Edits to a nanobody designed against a helix-turn-helix transcriptional regulator

A histidine on a helix, flanked by a lysine and glutamates, marks the binding site on the target, a helix-turn-helix transcriptional regulator from Pseudomonadota. All structures and binding outcomes described here are computed rather than measured.

Target sequence, possibly a single domain: MTKIPLPGSPVRGSKSGAPVMALLDLLGRRWAMGVLWTLCEGGPATFRVLQERCESISPAVLNSRLKELREAKLVERTAEGYAATKLGHELFGHLEPLGAWAKVWGKALDSNI

Starting nanobody: QVQLQESGGGLVQAGDSLRLSCAASGRIDSDDLVGWFRQAPGKEREFVAASSDFSYSRDSVKGRFTISRNNAKNTVYLQMNSLKPEDTAVYYCVAQLKERGSSGRPIITRTYWGQGTQVTVSS

Here is the predicted structure of the unmutated complex.
């Protein structure tokens, strides 16, 4: 049974398990966001295709992230491999604007004189 | 085996509108995920919009593109307004459909893709 951060349980940054902190604890794991993003942006993929798109990810890490994302109901196994669920796509709809904001933030950091 | 058939693509001028349709040969339930991806020449396929019991679009097309569906007709639509040359691509319909047993319990999710319809937006 893969153990994931759960709302209402202690997680990084929240003893009470605030839902957003549980979500960030999950997504902050190595490649977790990248795997979800790849499936949402590029569509369903096999394990091999995910490995290729996440160039430095080991098979063990990819397998662990997929189990965790499936337990979190953000990814599901399909006959063809893996796909983001409707919940995963909904989350991506929030993450994509955040990614755009992060580019603005990165430029602001680069204004160091 | 469900087949998806896109229609409504074509050549238009910047600022024009198009409505893409995707007819499924099988049932689309309200909780099934259907959507649109597109692929421009020399680029990777990219997400455009999705619908299930909710709808959303990627940021670059929000306010311009609207996904909708008619479950009684097993049809998904993409209304594309204020088209720009950078919207030029092959648009693919996609469905993630739950295959269910006689009890109604889901057995597996299968992904189906249409053949694509070309949208070309001239400046």
């Amino acid at each position: 049974m893969t153990k994931i951060p759960l709302p209402g349980s202690p997680v990084r940054g929240s003893k009470s398990g605030a839902p957003v902190m549980a979500l960030l604890d999950l997504l902050g794991r190595r490649w977790a966001m990248g795997v979800l993003w790849t499936l949402c942006e590029g569509g369903p993929a096999t394990f091999r295709v995910l490995q290729e798109r996440c160039e430095s990810i080991s098979p063990a890490v990819l397998n662990s992230r997929l189990k965790e994302l499936r337990e979190a109901k953000l990814v599901e196994r399909t006959a063809e491999g893996y796909a983001a669920t409707k919940l995963g796509h909904e989350l991506f709809g929030h993450l994509e604007p955040l990614g755009a904001w992060a580019k603005v933030w990165g430029k602001a950091l680069d204004s160091n004189i | 085996q469900v087949q998806l058939q896109e229609s409504g693509g074509g050549l238009v001028q910047a600022g024009d509108s198009l409505r893409l349709s995707c007819a499924a040969s099988g049932r689309i339930d309200s909780d099934d995920l259907v959507g649109w991806f597109r692929q421009a020449p020399g680029k990777e396929r990219e997400f455009v919009a999705a619908s299930s019991d909710f709808s959303y679009s990627r940021d670059s097309v929000k306010g311009r593109f609207t996904i909708s569906r008619n479950n009684a007709k097993n049809t998904v639509y993409l209304q594309m307004n204020s088209l720009k040359p950078e919207d030029t691509a092959v648009y693919y319909c996609v469905a993630q459909l739950k295959e269910r047993g006689s009890s109604g319990r889901p057995i597996i999710t299968r992904t189906y893709w249409g053949q694509g319809t070309q949208v070309t937006v001239s400046s």

Numbering is sequential along each chain and follows no antibody scheme. Each variant is made from, and compared with, the best design so far, called the reference. Residues belong to the nanobody unless marked as the target's.

(1) T111R replaces a CDR3 threonine that rests against target P44 and hydrogen-bonds through its backbone to target E80. The predicted grip on the target loosens. The variant cannot be placed reliably, so contacts offer no explanation, though a long cation may be hard to accommodate among the present CDR3 residues.

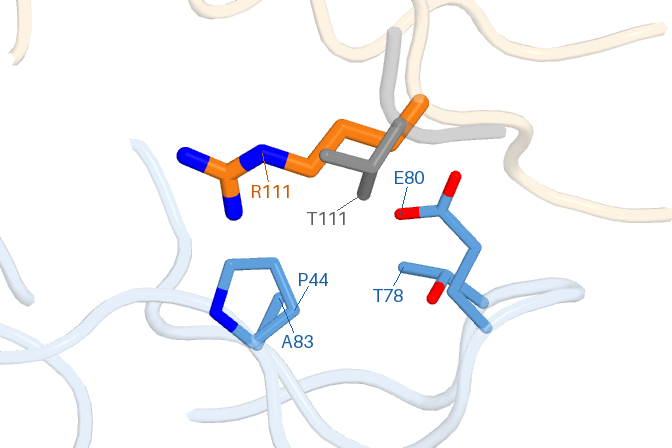
T111R with target P44, T78, E80 and A83, showing the old side chain in gray, the new one in orange and target residues in blue. Throughout, dashed lines are the polar contacts of just the one model drawn; the text follows the consensus of the predictions, so the two can differ.

(2) K98E reverses the charge of a CDR3 lysine that has no steady target contact. Against the reference, its predicted binding is judged worse. The modelled complex is uncertain, leaving the cause unresolved.

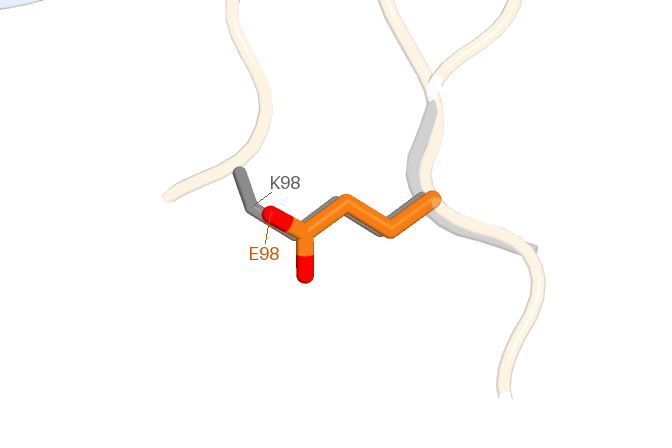
K98E laid onto the earlier design's pose, with no target residue close enough to draw.

(3) F54K replaces a CDR2 phenylalanine that lies against target E90. Its predicted affinity trails that of the reference, and no dependable binding mode emerges. Although lysine could in principle pair with the glutamate, the ring's broad surface probably suits this helix better.

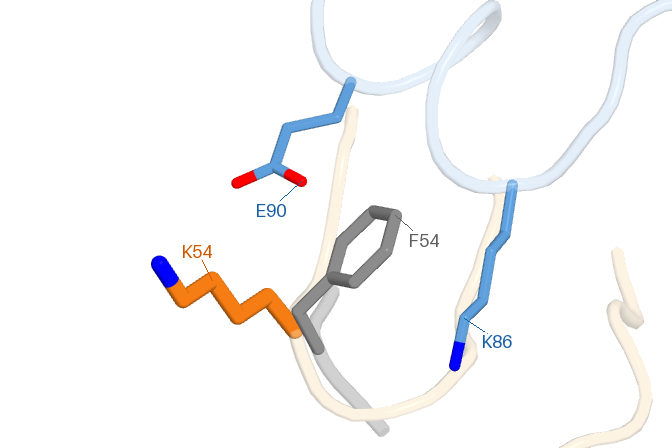
F54K laid onto the earlier design's pose, beside target K86 and E90.

(4) D59S changes a CDR2 aspartate that touches target P97 and makes a backbone hydrogen bond to target E96, bringing like charges together. With D59S, predicted binding improves, and the variant becomes the reference. Serine keeps the backbone bond and adds a side-chain hydrogen bond to target E96, while R58 loses its salt bridge to that residue. Exchanging repulsion for a hydroxyl bond is the likely benefit.

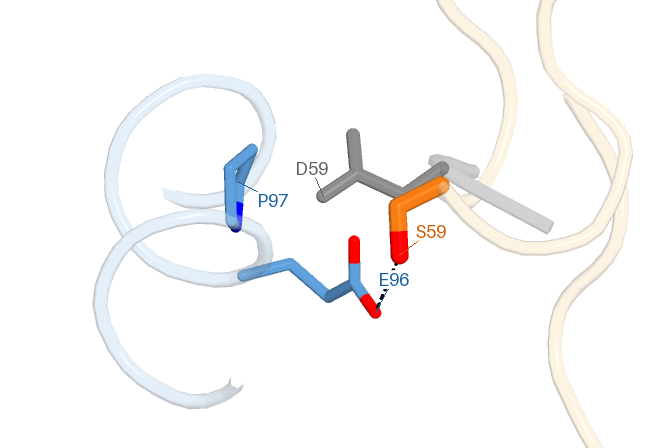
D59S with target E96 and P97.

(5) S52D/D53Y/R58Q alters CDR2, where S52 touches target K86, D53 forms a salt bridge with it, and R58 now pairs with target E41. The predicted grip loosens greatly, and the nanobody's placement becomes uncertain. Removing the charges behind those salt bridges may be responsible, but the edits cannot be separated.

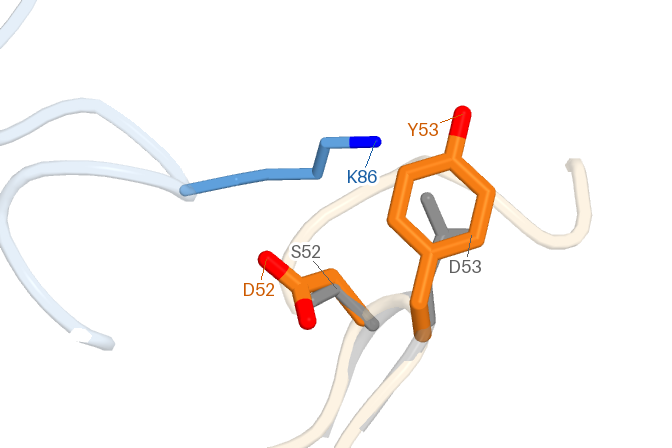
D53Y and S52D laid onto the earlier design's pose, beside target K86.

(6) L33W enlarges a CDR1 leucine that contacts target H89. Its computed binding is judged better, making it the new reference. Tryptophan also lies against target H89, and its larger ring plausibly covers the histidine more fully. Nearby, S52 gains a hydrogen bond to target E90 and Q96 gains one to target H89, while Y56 loses its bond to that histidine's side chain and its contact with target F92.

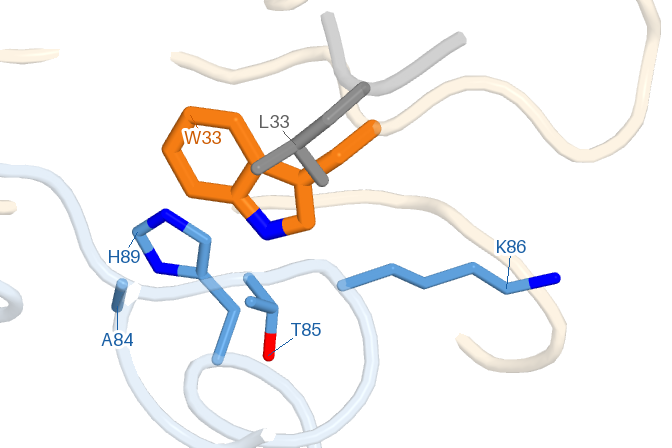
L33W with target A84, T85, K86 and H89.

(7) D32Y replaces a CDR1 aspartate that makes no lasting contact with the target. The expected affinity falls below that of the reference. Tyrosine finds no partner either, although S52 and D53 gain contact with target E90. These contacts do not explain the decline.

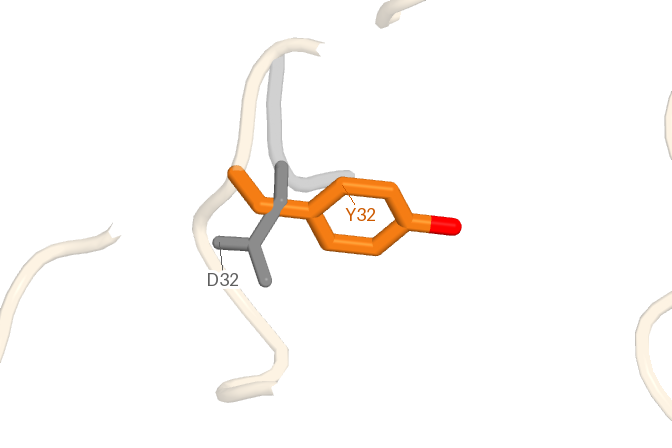
D32Y, with no target residue near enough to show.

(8) T109N changes a CDR3 threonine that hydrogen-bonds to target E76, sits against target E76 and T78, and pairs backbone to backbone with target A79. With T109N, modelled binding weakens sharply. Asparagine retains only the packing against target E76. Q96 also loses its bond to target H89, while F37 and W113 gain contact with target E41 and P44, respectively. Threonine's branched side chain, which favors extended backbones, may hold this segment alongside the target strand.

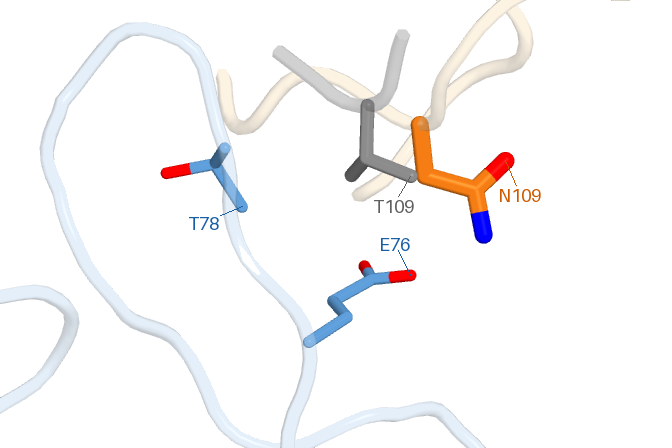
T109N with target E76 and T78.

(9) K98R keeps the charge of a CDR3 lysine that now grazes target E76. The predicted grip loosens. Arginine makes no steady contact, Q96 loses its bond to target H89, and I108 leaves target T78 and A79. The bulkier cation may disturb the loop.

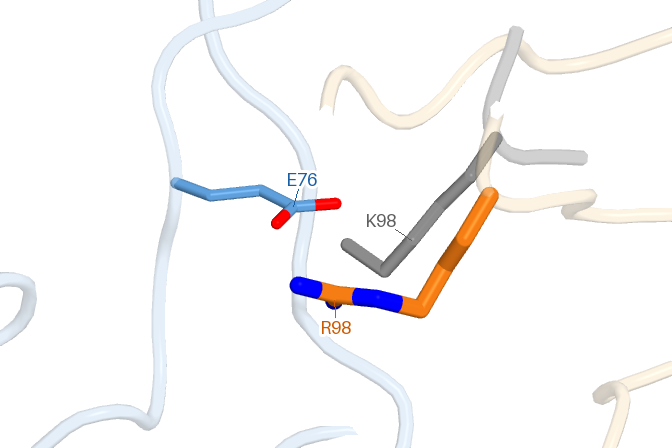
K98R with target E76.

(10) S59R replaces the CDR2 serine whose backbone and side chain both bond to target E96. Its predicted binding is judged far worse than the reference's. Arginine keeps the backbone bond but reaches to target A100 and forms no salt bridge. A short hydrogen-bonding group seems to suit this position better than either charged residue tried.

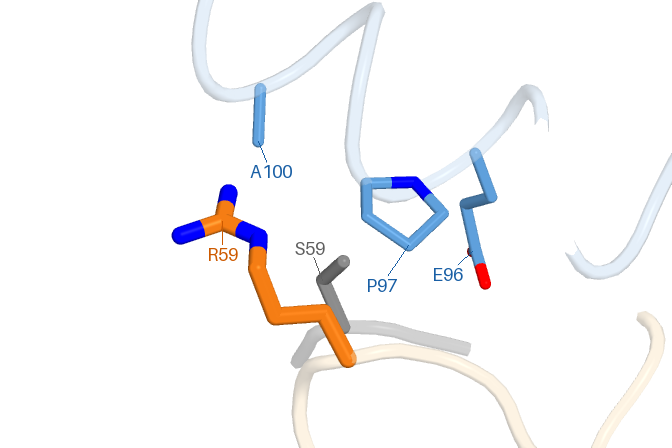
S59R with target E96, P97 and A100.

(11) D53G/S57K/T109N spans CDR2 and CDR3. D53 pairs with target K86 and bonds through its backbone to the like-charged target E90, S57 brushes target E96, and T109 engages target E76, T78 and A79. The computed affinity trails the reference by a wide margin, with no reliable arrangement of the complex. T109N alone causes a large decline and could suffice here, so the effects of the other edits are unknown.

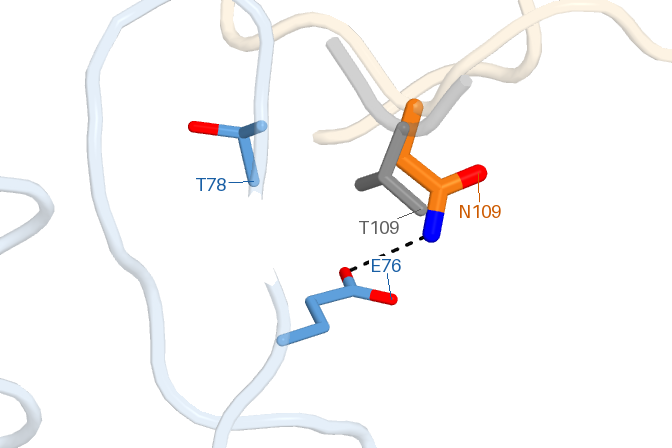
The T109N edit of this variant, with target E76 and T78.

(12) Q96I replaces a CDR3 glutamine that hydrogen-bonds to target H89 and the backbone of target A84. With Q96I, predicted binding holds about steady, and the reference is retained. Isoleucine only skims target A84, T85, K86 and H89. S52 and D53 lose target K86 and I108 loses target T78, but S52, F54 and W113 gain contact with target E90, G93 and P44, respectively. The gains may offset the losses.

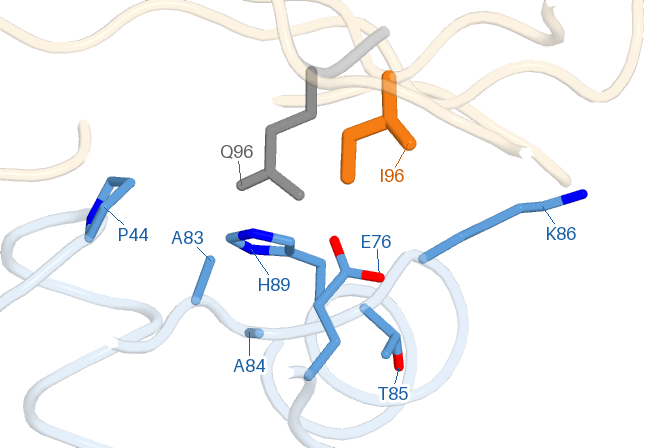
Q96I with target P44, E76, A83, A84, T85, K86 and H89.

(13) K98E/P106K/T111R alters CDR3, where K98 lightly touches target E76, P106 has no steady partner, and T111 contacts target P44 and E80. The predicted grip tightens, and all three edits enter the reference. R111 forms a salt bridge with target E76, lies against target E76 and A83, and bonds to the backbone of target A84 in place of Q96. E98 and K106 make no steady contacts. Elsewhere, D31 gains a salt bridge to target K86, S52 shifts its packing from target K86 to target E90, and I108 leaves target T78. K98E and T111R each fare worse alone in the starting design, so context appears to matter. Removing the positive charge at 98 may let R111 approach target E76, but P106K or the edits already adopted could also contribute.

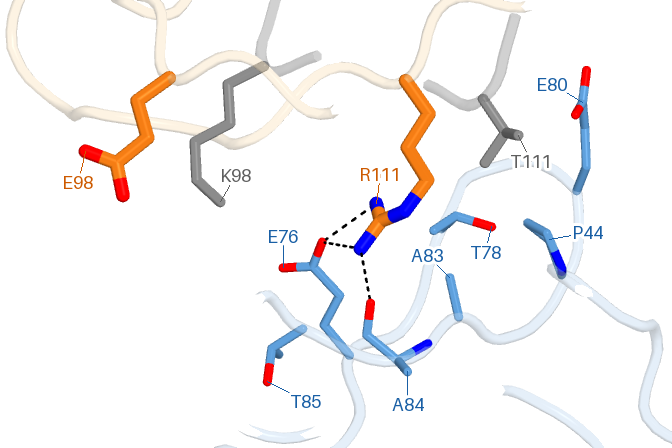
T111R and K98E with target P44, E76, T78, E80, A83, A84 and T85.

(14) S55T adds a methyl group to a CDR2 serine with no persistent target contact. Its modelled binding is judged about equivalent, and the reference stands. Threonine likewise has no partner, which probably explains the tolerance, although the salt bridge from D31 to target K86 is lost.

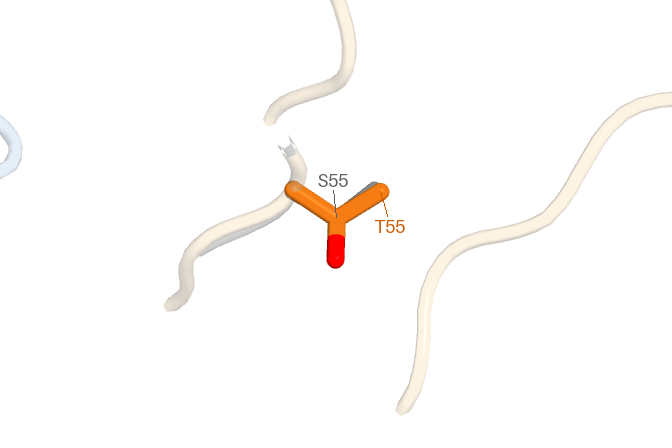
S55T, with no target residue within drawing range.

(15) Y56H/S57H/Q96R changes CDR2 and CDR3. Y56 bonds to the backbone of target H89 and covers target G93, S57 grazes target E96, and Q96 bonds to target H89. The predicted affinity falls far short of the reference. H56 stays against target G93 without the hydrogen bond, and H57 remains marginal. R96 forms a salt bridge with target E76, against which R111 loses packing and T109 gains it, and W113 bonds to target E80. Loss of the tyrosine hydroxyl and competition between the arginines are both plausible causes, but neither is isolated.

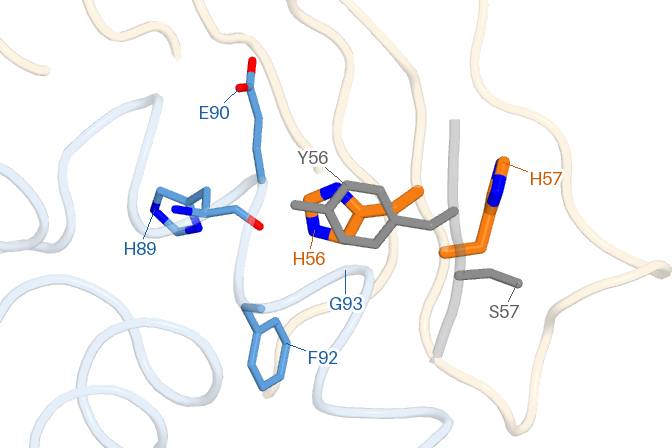
Y56H and S57H with target H89, E90, F92 and G93.

(16) S52T/Y56N/S57A alters CDR2, where S52 touches and hydrogen-bonds to target E90, Y56 engages target H89 and G93, and S57 brushes target E96. With these edits, predicted binding weakens greatly, and no trustworthy pose results. Both variants that replace Y56 fare far worse, suggesting that the tyrosine matters, but both also change S57 and another position.

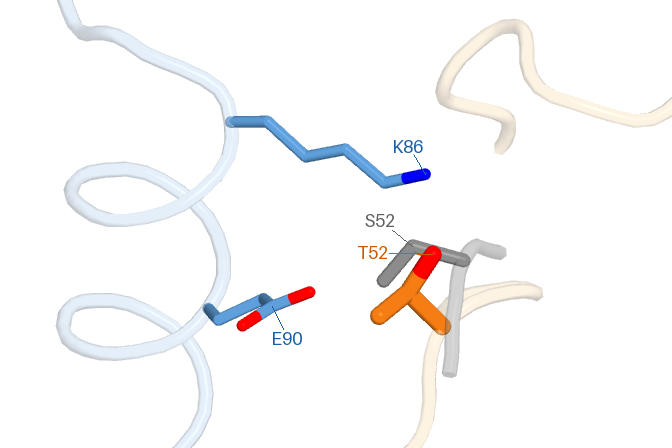
S52T with target K86 and E90.

The best design is variant 13, which carries L33W/D59S/K98E/P106K/T111R. It is predicted to bind far better than the starting nanobody, and its interface is modelled with confidence.

Final sequence: QVQLQESGGGLVQAGDSLRLSCAASGRIDSDDWVGWFRQAPGKEREFVAASSDFSYSRSSVKGRFTISRNNAKNTVYLQMNSLKPEDTAVYYCVAQLEERGSSGRKIITRRYWGQGTQVTVSS

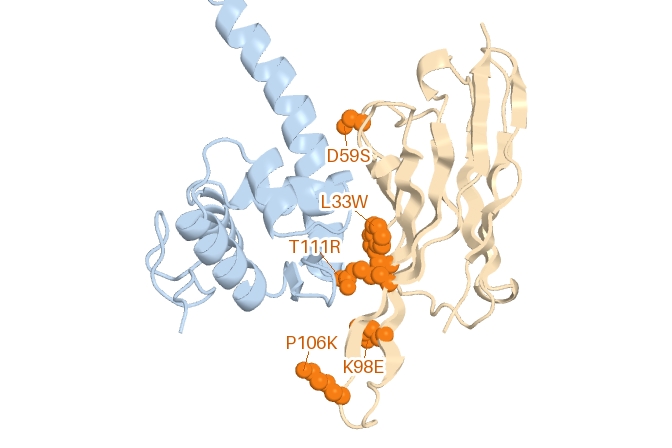
The whole final complex, with the target in pale blue, the nanobody in pale orange and side chains that differ from the start as orange spheres.

Along the target helix bearing H89, the predictions favor aromatic side chains: W33 against target H89, F54 over target E90, G93 and H94, and probably Y56 against target G93. Polar partners surround them, with a small hydroxyl at 59 for target E96, S52 for target E90, and D31 and D53 for target K86. At target E76 and A84, R111 is favored, but only as tested together with E98 and K106. Isoleucine at 96 and threonine at 55 are tolerated without gain. The framework, untested by edits, completes the interface: F37, R45, F47 and W113 meet the target stretch from E41 to P44, and E44 pairs with target R53. R58 in CDR2 adds a salt bridge to target E41.

The predictions disfavor aspartate or arginine at 59, lysine at 54, tyrosine at 32, arginine at 98, and the combined CDR2 edits tried here. Threonine is also preferred to asparagine at 109, although it has no steady contact in the final model. Adding a positive charge near one of this target's glutamates is not enough to improve predicted binding, as the side chain's reach and its neighbors appear to matter too.